User: The target is a bacterial DUF2922 domain-containing protein.

Target sequence: MAAQRILEMAFNTQLGKTQRIRVYDAKDPITGAEVTAAMDDIIAKNIFTSTSGNLTGKIDARLVTTDSSDLSLS

Starting minibinder: QPPPPDKVRLPPEDEEDVDADGRPALTFVIESDRVGLAAVRLAISLRRTLGAKRIRFRFSPPVSGRSRRRIRRLYRRMLRAQ

Folding the sequences together gives this model.
């Protein structure tokens, strides 16, 4: 794999901690509006729980892109 | 402490999140037969809206092997229907 796109979504929890959900190989392109809608949907459906309780609010999101190349050794 | 809800549990932040091939994957921990359909539907929604192609289902007792296979088959079928 030459490149990866990781979407990291950070949420507040009931006990006041942070829980992150990471999407590996996030779609390209992806917009803040799409991410906001997805995070709101995750919270509204209230299907997840964590060691710190349910997800209660959005903190932030970031898109992390990495590249790698093999070097020939001789 | 109340009984565990019928919810998908997220693993602790410090746990490695990889699939059977060792590639990074988002893990859904299924601890109840009752949450399986909702978990599959959320997985499909995240794939459609965010491109979440690597979602791993991990099953804990009391979820039976029969339920585990049924939930995985449902996920694969719903992926093929897109």
């Amino acid at each position: 794999m030459a490149a990866q796109r990781i979407l990291e979504m950070a949420f507040n929890t009931q006990l006041g901690k942070t829980q992150r959900i990471r999407v590996y190989d996030a779609k390209d392109p992806i917009t803040g509006a799409e991410v906001t809608a997805a995070m709101d949907d995750i919270i509204a459906k209230n299907i997840f729980t964590s060691t710190s309780g349910n997800l209660t609010g959005k903190i932030d999101a970031r898109l992390v892109t990495t590249d790698s190349s093999d070097l020939s050794l001789s | 402490q109340p009984p565990p809800p019928d919810k998908v549990r997220l693993p602790p932040e410090d746990e490695e999140d990889v699939d059977a091939d060792g590639r990074p994957a988002l893990t859904f921990v299924i601890e109840s037969d009752r949450v399986g359909l909702a978990a599959v539907r959320l997985a499909i929604s995240l794939r459609r809206t965010l491109g979440a192609k690597r979602i791993r289902f991990r099953f804990s007792p009391p979820v039976s092997g029969r339920s585990r296979r049924r939930i995985r088959r449902l996920y694969r079928r719903m992926l093929r229907a897109q």

All structures and binding effects here are computed predictions, not measurements.

Could V8H strengthen binding?

Expert: No, predicted binding falls sharply. The binder's Val8 forms backbone hydrogen bonds with target Ile47 and Thr49 and packs against Ile47 and Phe48. Histidine keeps no steady contact, suggesting that a polar ring suits this hydrophobic spot poorly. The starting design remains the template.

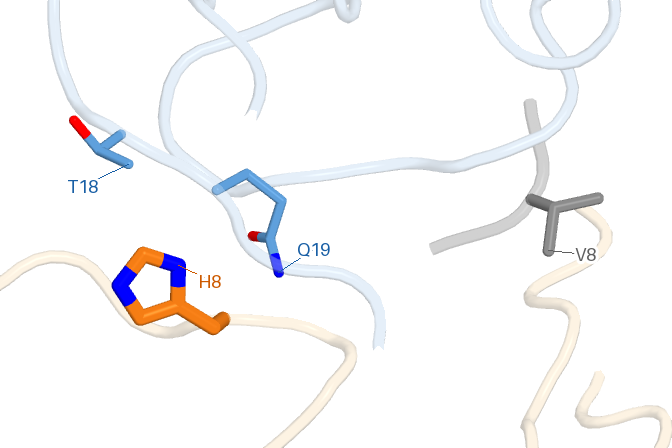
V8H near target Thr18 and Gln19, with the old binder overlaid on the new pose (old side chain gray, new orange, target residues blue). These views use one predicted model apiece and draw its polar contacts as dashes; the text follows the consensus of the predictions, so the two can differ.

User: Rate K7M+L10G+P24A+L50M as a change to binding.

Expert: Very harmful, the predictions say. In the binder, Met7 loses lysine's hydrogen bonds to target Asn46 and Asn54. Gly10 gives up leucine's packing on target Gln19, Ile21 and Phe48, and Met50 misses target Val35, while Ala24 still meets target Tyr24. The blame cannot be pinned on one replacement.

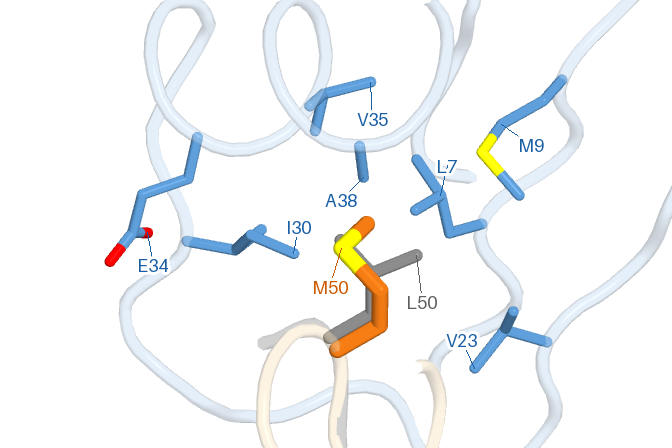
L50M among target Leu7, Met9, Ile30, Val35 and Ala38.

User: What verdict would you give R9H?

Expert: Unfavourable; predicted binding goes down. Both side chains rest on target Thr49, so that contact does not explain it. The effect may be indirect, as binder Lys7 loses its packing on target Phe48, and binder Glu13 on target Arg20.

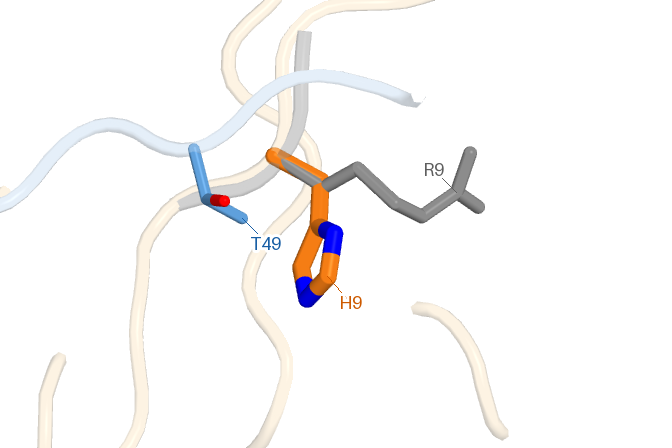
R9H beside target Thr49.

User: Describe the binding consequence of E13Q+V35I+A38V+A52R.

Expert: Decline, and a steep one in the model. The binder's neutral Gln13 trades a salt bridge with target Arg22 for a hydrogen bond and loses target Gln19. Binder Arg52 gives up alanine's packing on target Val23, while Ile35 only grazes target Ile47 and Val38 still packs there. Lost charge and added bulk could both contribute.

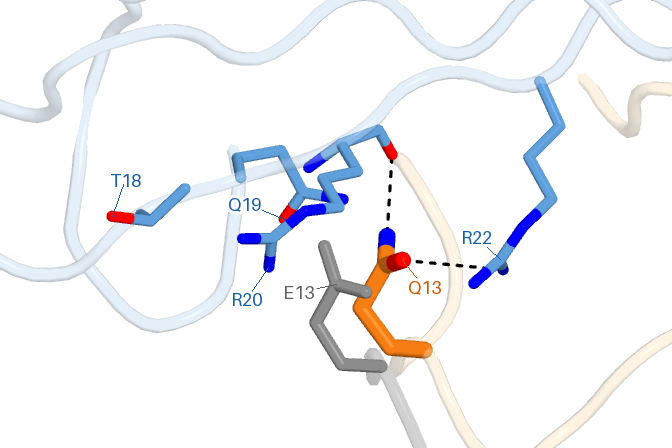
E13Q near target Gln19, Arg20 and Arg22.

User: Could R54Q boost affinity?

Expert: No, predicted binding stays about level, so the template is unchanged. On the binder's second strand, Arg54 forms a salt bridge with target Asp25, and glutamine offers a hydrogen bond instead. The charge appears dispensable.

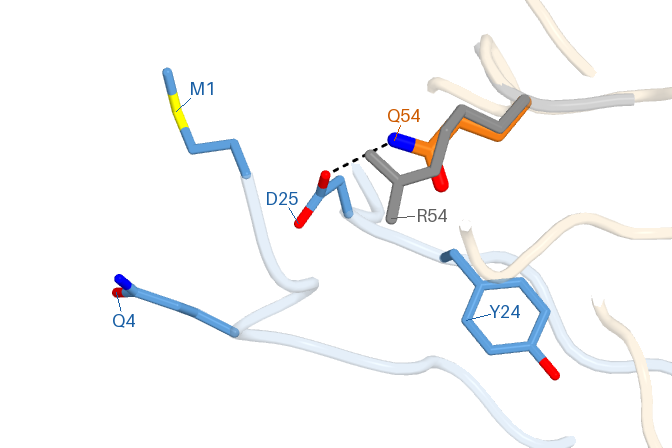
R54Q near target Tyr24 and Asp25.

User: How would you rate E13D?

Expert: Beneficial, most likely, and this mutant becomes the template. The binder's shorter Asp13 keeps its hydrogen bonds to target Gln19 and the Arg20 backbone, while its salt bridge moves from Arg22 to Arg20. Binder Pro11 gains a backbone hydrogen bond to target Gln19, and binder Leu10 reaches target Leu55. The shorter acid may seat the whole loop more snugly.

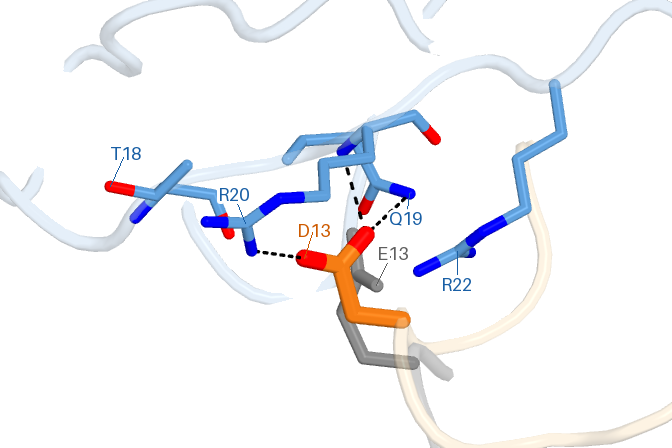
E13D with target Gln19, Arg20 and Arg22.

User: What is your verdict on P11E+F28M+T49S+A81R?

Expert: Unfavourable; binding is expected to drop. The contacts do not show why. Binder Glu11 keeps the backbone bond to target Gln19, Met28 still meets target Phe48, Ser49 skims the target as threonine does, and Arg81 makes no steady contact.

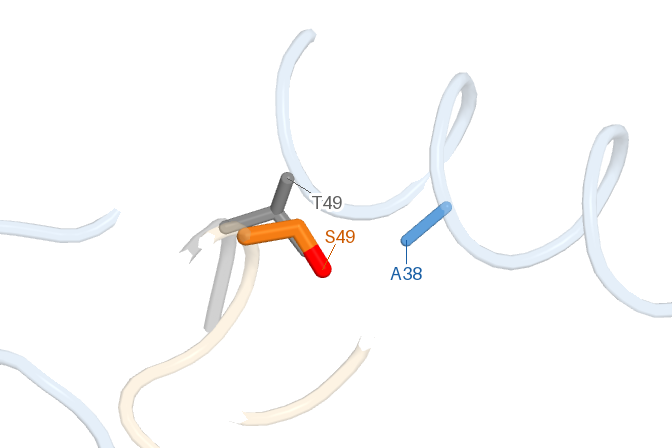
T49S near target Ala38.

User: What does K7D do to binding?

Expert: Decline, as modelled. The binder's Lys7 hydrogen-bonds to target Asn46 and Asn54 and lies along Ile47, Phe48 and Thr49. Aspartate merely brushes Ile47. Its short, negative side chain probably cannot supply lysine's reach or hydrogen-bond donor.

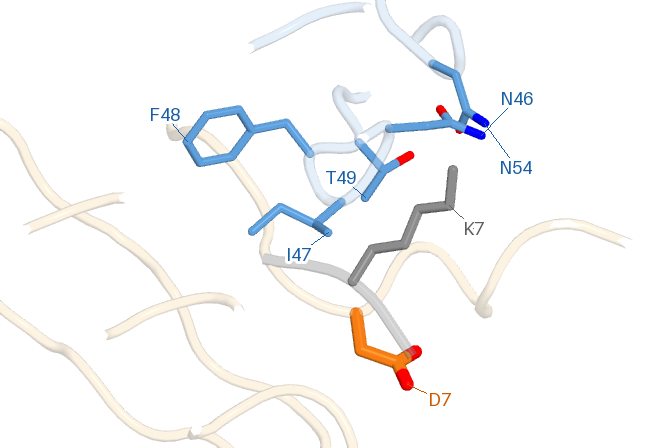
K7D beside target Asn46, Ile47, Phe48, Thr49 and Asn54.

User: Could L42M tighten binding?

Expert: Yes, it is predicted to, making this the new template. On the binder's first helix, Leu42 packs against target Ile47 and Phe48. Methionine keeps both and adds target Ile42 and Lys45. Its longer, flexible chain seems to fit this patch better, although binder Val8 and Ala38 lose their packing on target Ile47.

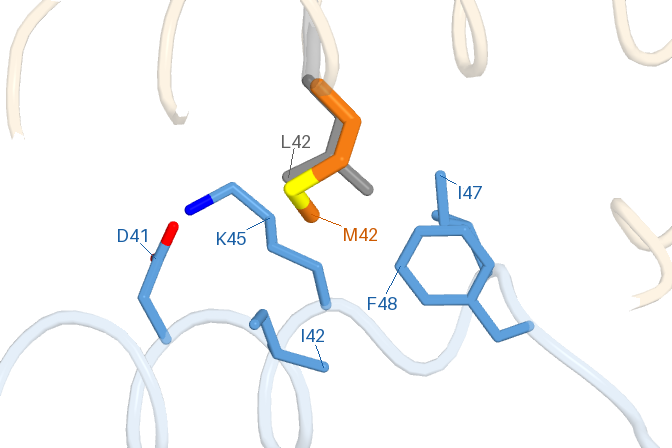
L42M against target Ile42, Lys45, Ile47 and Phe48.

User: Rate L50Q for binding.

Expert: Harmful, most likely. The binder's Leu50 sits among target Leu7, Met9, Val23, Ile30, Val35 and Ala38. Glutamine keeps the backbone bond to target Lys27 and adds a hydrogen bond to the backbone of target Glu34, but loses Met9 and Val35. That new bond probably cannot repay the cost of placing an amide in a hydrophobic pocket.

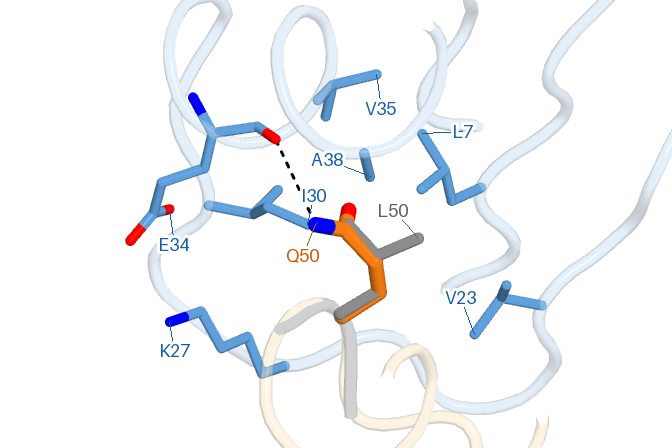
L50Q among target Leu7, Val23, Ile30, Glu34, Val35 and Ala38.

User: What verdict does D6N+V35A+T49D+S60R get?

Expert: Favourable; predicted binding goes up, and all four replacements enter the template. Binder Asp49 forms a backbone hydrogen bond to target Lys27, which threonine only grazes, and binder Ala38 regains target Ile47. Binder positions 6, 35 and 60 make no steady contact before or after. No single replacement can be credited, especially since a backbone bond does not require aspartate.

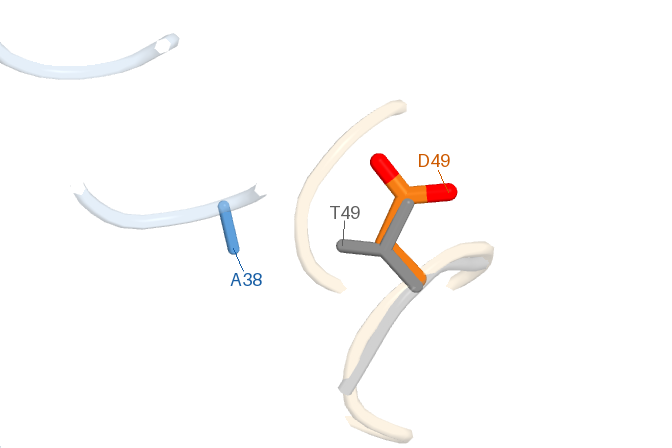
T49D near target Ala38.

User: Give a verdict on the effect of D17M on binding.

Expert: None, or very little, by prediction, so the template stays. The binder's Asp17 hydrogen-bonds to and packs against target Tyr24, whereas methionine makes no lasting contact. That interaction seems to contribute little.

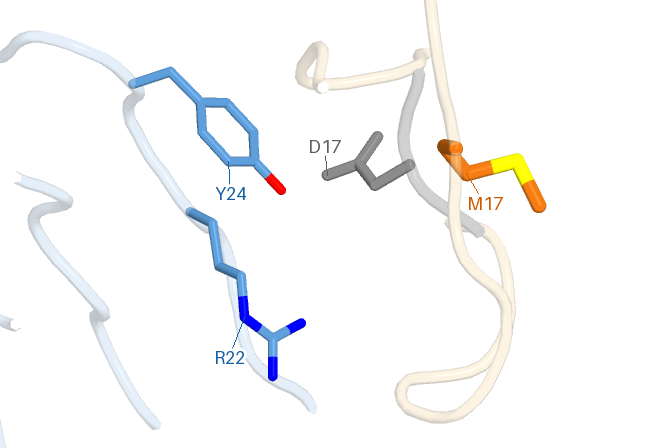
D17M near target Arg22 and Tyr24.

User: Could P11S+D13W+P24W+A25I improve binding?

Expert: No, predicted binding weakens. The binder's Trp13 packs on target Arg22 and Tyr24 but abandons aspartate's bonds to Gln19 and Arg20. Binder Ser11 also loses target Gln19, and binder Leu10 loses its backbone bond to target Thr49. Binder Trp24 adds target Gln4, while Ile25 hardly meets the target. The new aromatic packing apparently fails to offset the loop's lost bonds.

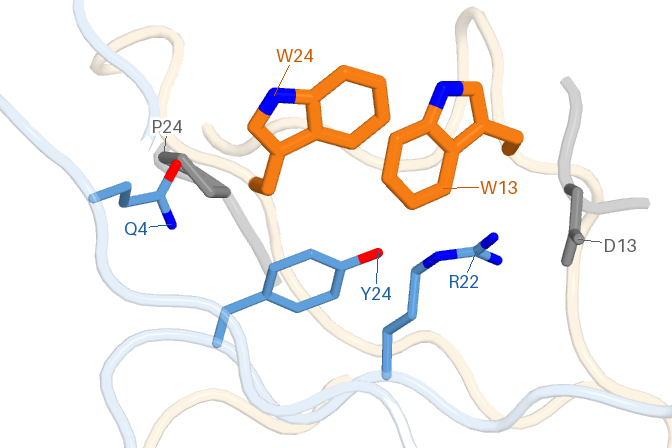
D13W and P24W near target Gln4, Arg22 and Tyr24, with the old binder overlaid on the new pose.

User: How does E15D rate?

Expert: Neutral, most likely, and it is not carried forward. Neither acid at this binder loop position contacts the target steadily. Binder Asp13 picks up a backbone hydrogen bond to target Arg22, without apparent benefit.

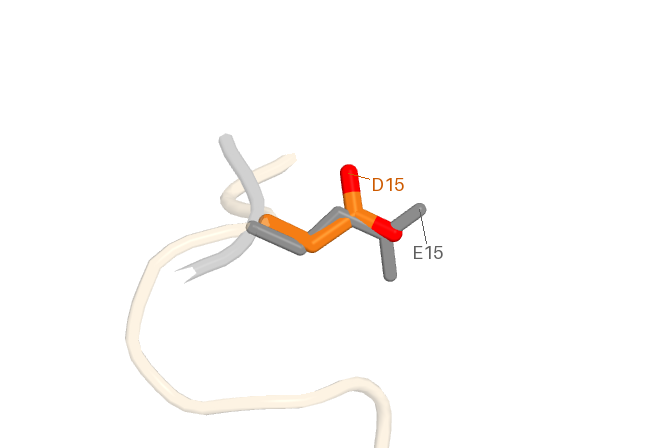
E15D, with no target residue close enough to be drawn.

User: Your verdict on D17N?

Expert: Neutral; predicted binding is flat, and the template keeps Asp17. Asparagine loses the contact with target Tyr24 just as methionine does, further suggesting that the binder can do without it.

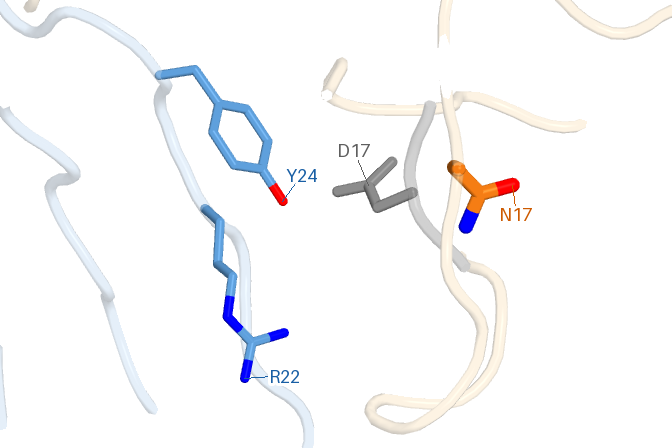
D17N near target Arg22 and Tyr24.

User: Sum up L10A+D17S+L50I+R54I.

Expert: Decline, predicted to be large. Binder Ala10 no longer reaches target Ile21 or Leu55, and binder Ile50 loses target Val23 and Val35. Binder Ser17 lets go of target Tyr24, and Ile54 swaps the salt bridge with target Asp25 for packing. Since earlier mutants tolerate changes at 17 and 54, the two lost leucines are the likelier causes, though this mutant cannot separate them.

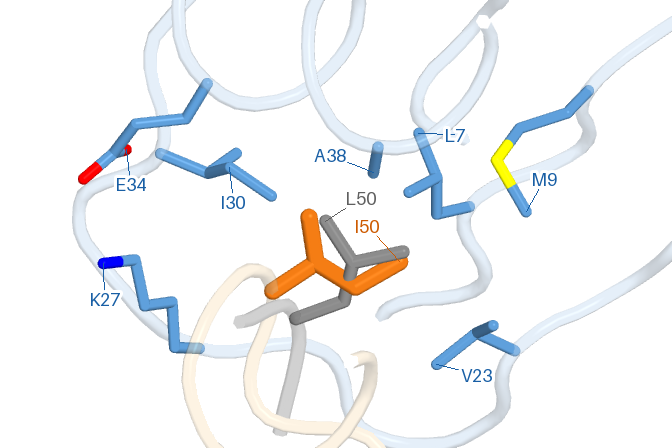
L50I among target Leu7, Met9, Val23, Ile30 and Ala38.

User: Could K7R+L10G+F28Y+A52N raise affinity?

Expert: No, predicted binding drops steeply. Binder Arg7 keeps target Thr49 and Asn54 but loses Asn46, Ile47 and Phe48, despite retaining the positive charge. Binder Gly10 holds only its backbone bond to target Thr49. Binder Tyr28 and Asn52 still pack on target Phe48 and Val23, respectively. Every mutant that shrinks Leu10 fares much worse, though always alongside other replacements.

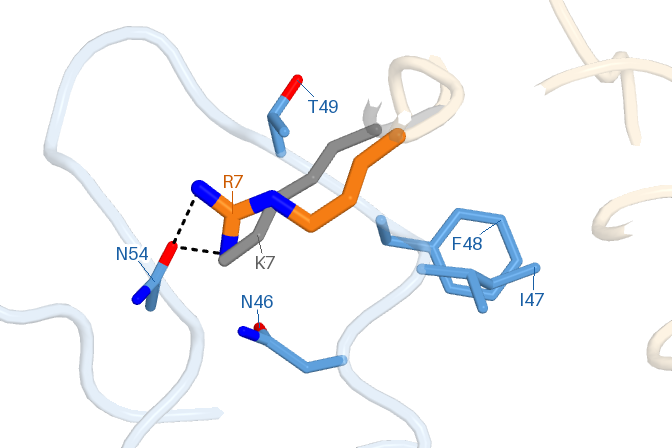
K7R beside target Asn46, Ile47, Phe48, Thr49 and Asn54.

User: Which design comes out best, and what does this target want from a binder?

Expert: The best carries D6N+E13D+V35A+L42M+T49D+S60R. It is predicted to bind far better than the starting design, with a confidently modelled interface.

Final sequence: QPPPPNKVRLPPDDEEDVDADGRPALTFVIESDRAGLAAVRMAISLRRDLGAKRIRFRFRPPVSGRSRRRIRRLYRRMLRAQ

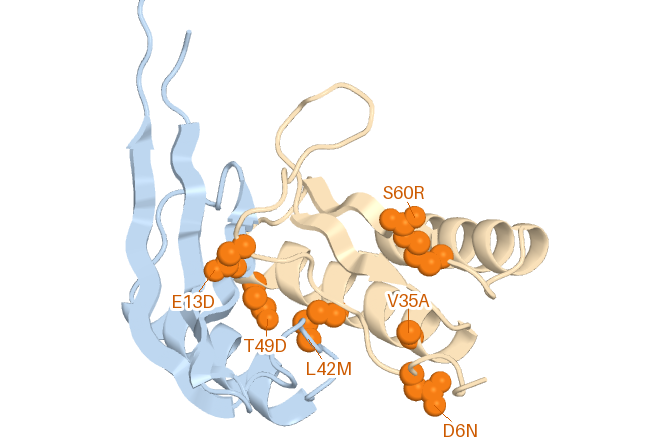
The final complex, with the target pale blue, the binder pale orange and side chains that differ from the start as orange spheres.

The predictions favor a binder loop that runs along target residues 46 to 49. It has Lys7 reaching target Asn46 and Asn54, Val8 pairing through its backbone with target Ile47 and Thr49, arginine rather than histidine at 9, and Leu10 packing on target Ile21, Phe48 and Leu55. At binder position 13, they favor a short acid facing target Gln19 and Arg20.

On the binder's first helix, they favor hydrophobic side chains of the right shape: flexible Met42 across target Ile42, Lys45, Ile47 and Phe48, and Leu50 in the pocket lined by target Leu7, Met9, Val23, Ile30, Val35 and Ala38. Binder positions 15, 17 and 54 tolerate the single replacements tried.

The replacements to avoid are aspartate at 7, histidine at 8 or 9, and glutamine at 50. Shrinking Leu10 or removing the acid at 13 also looks unfavourable, though that evidence comes only from combined replacements.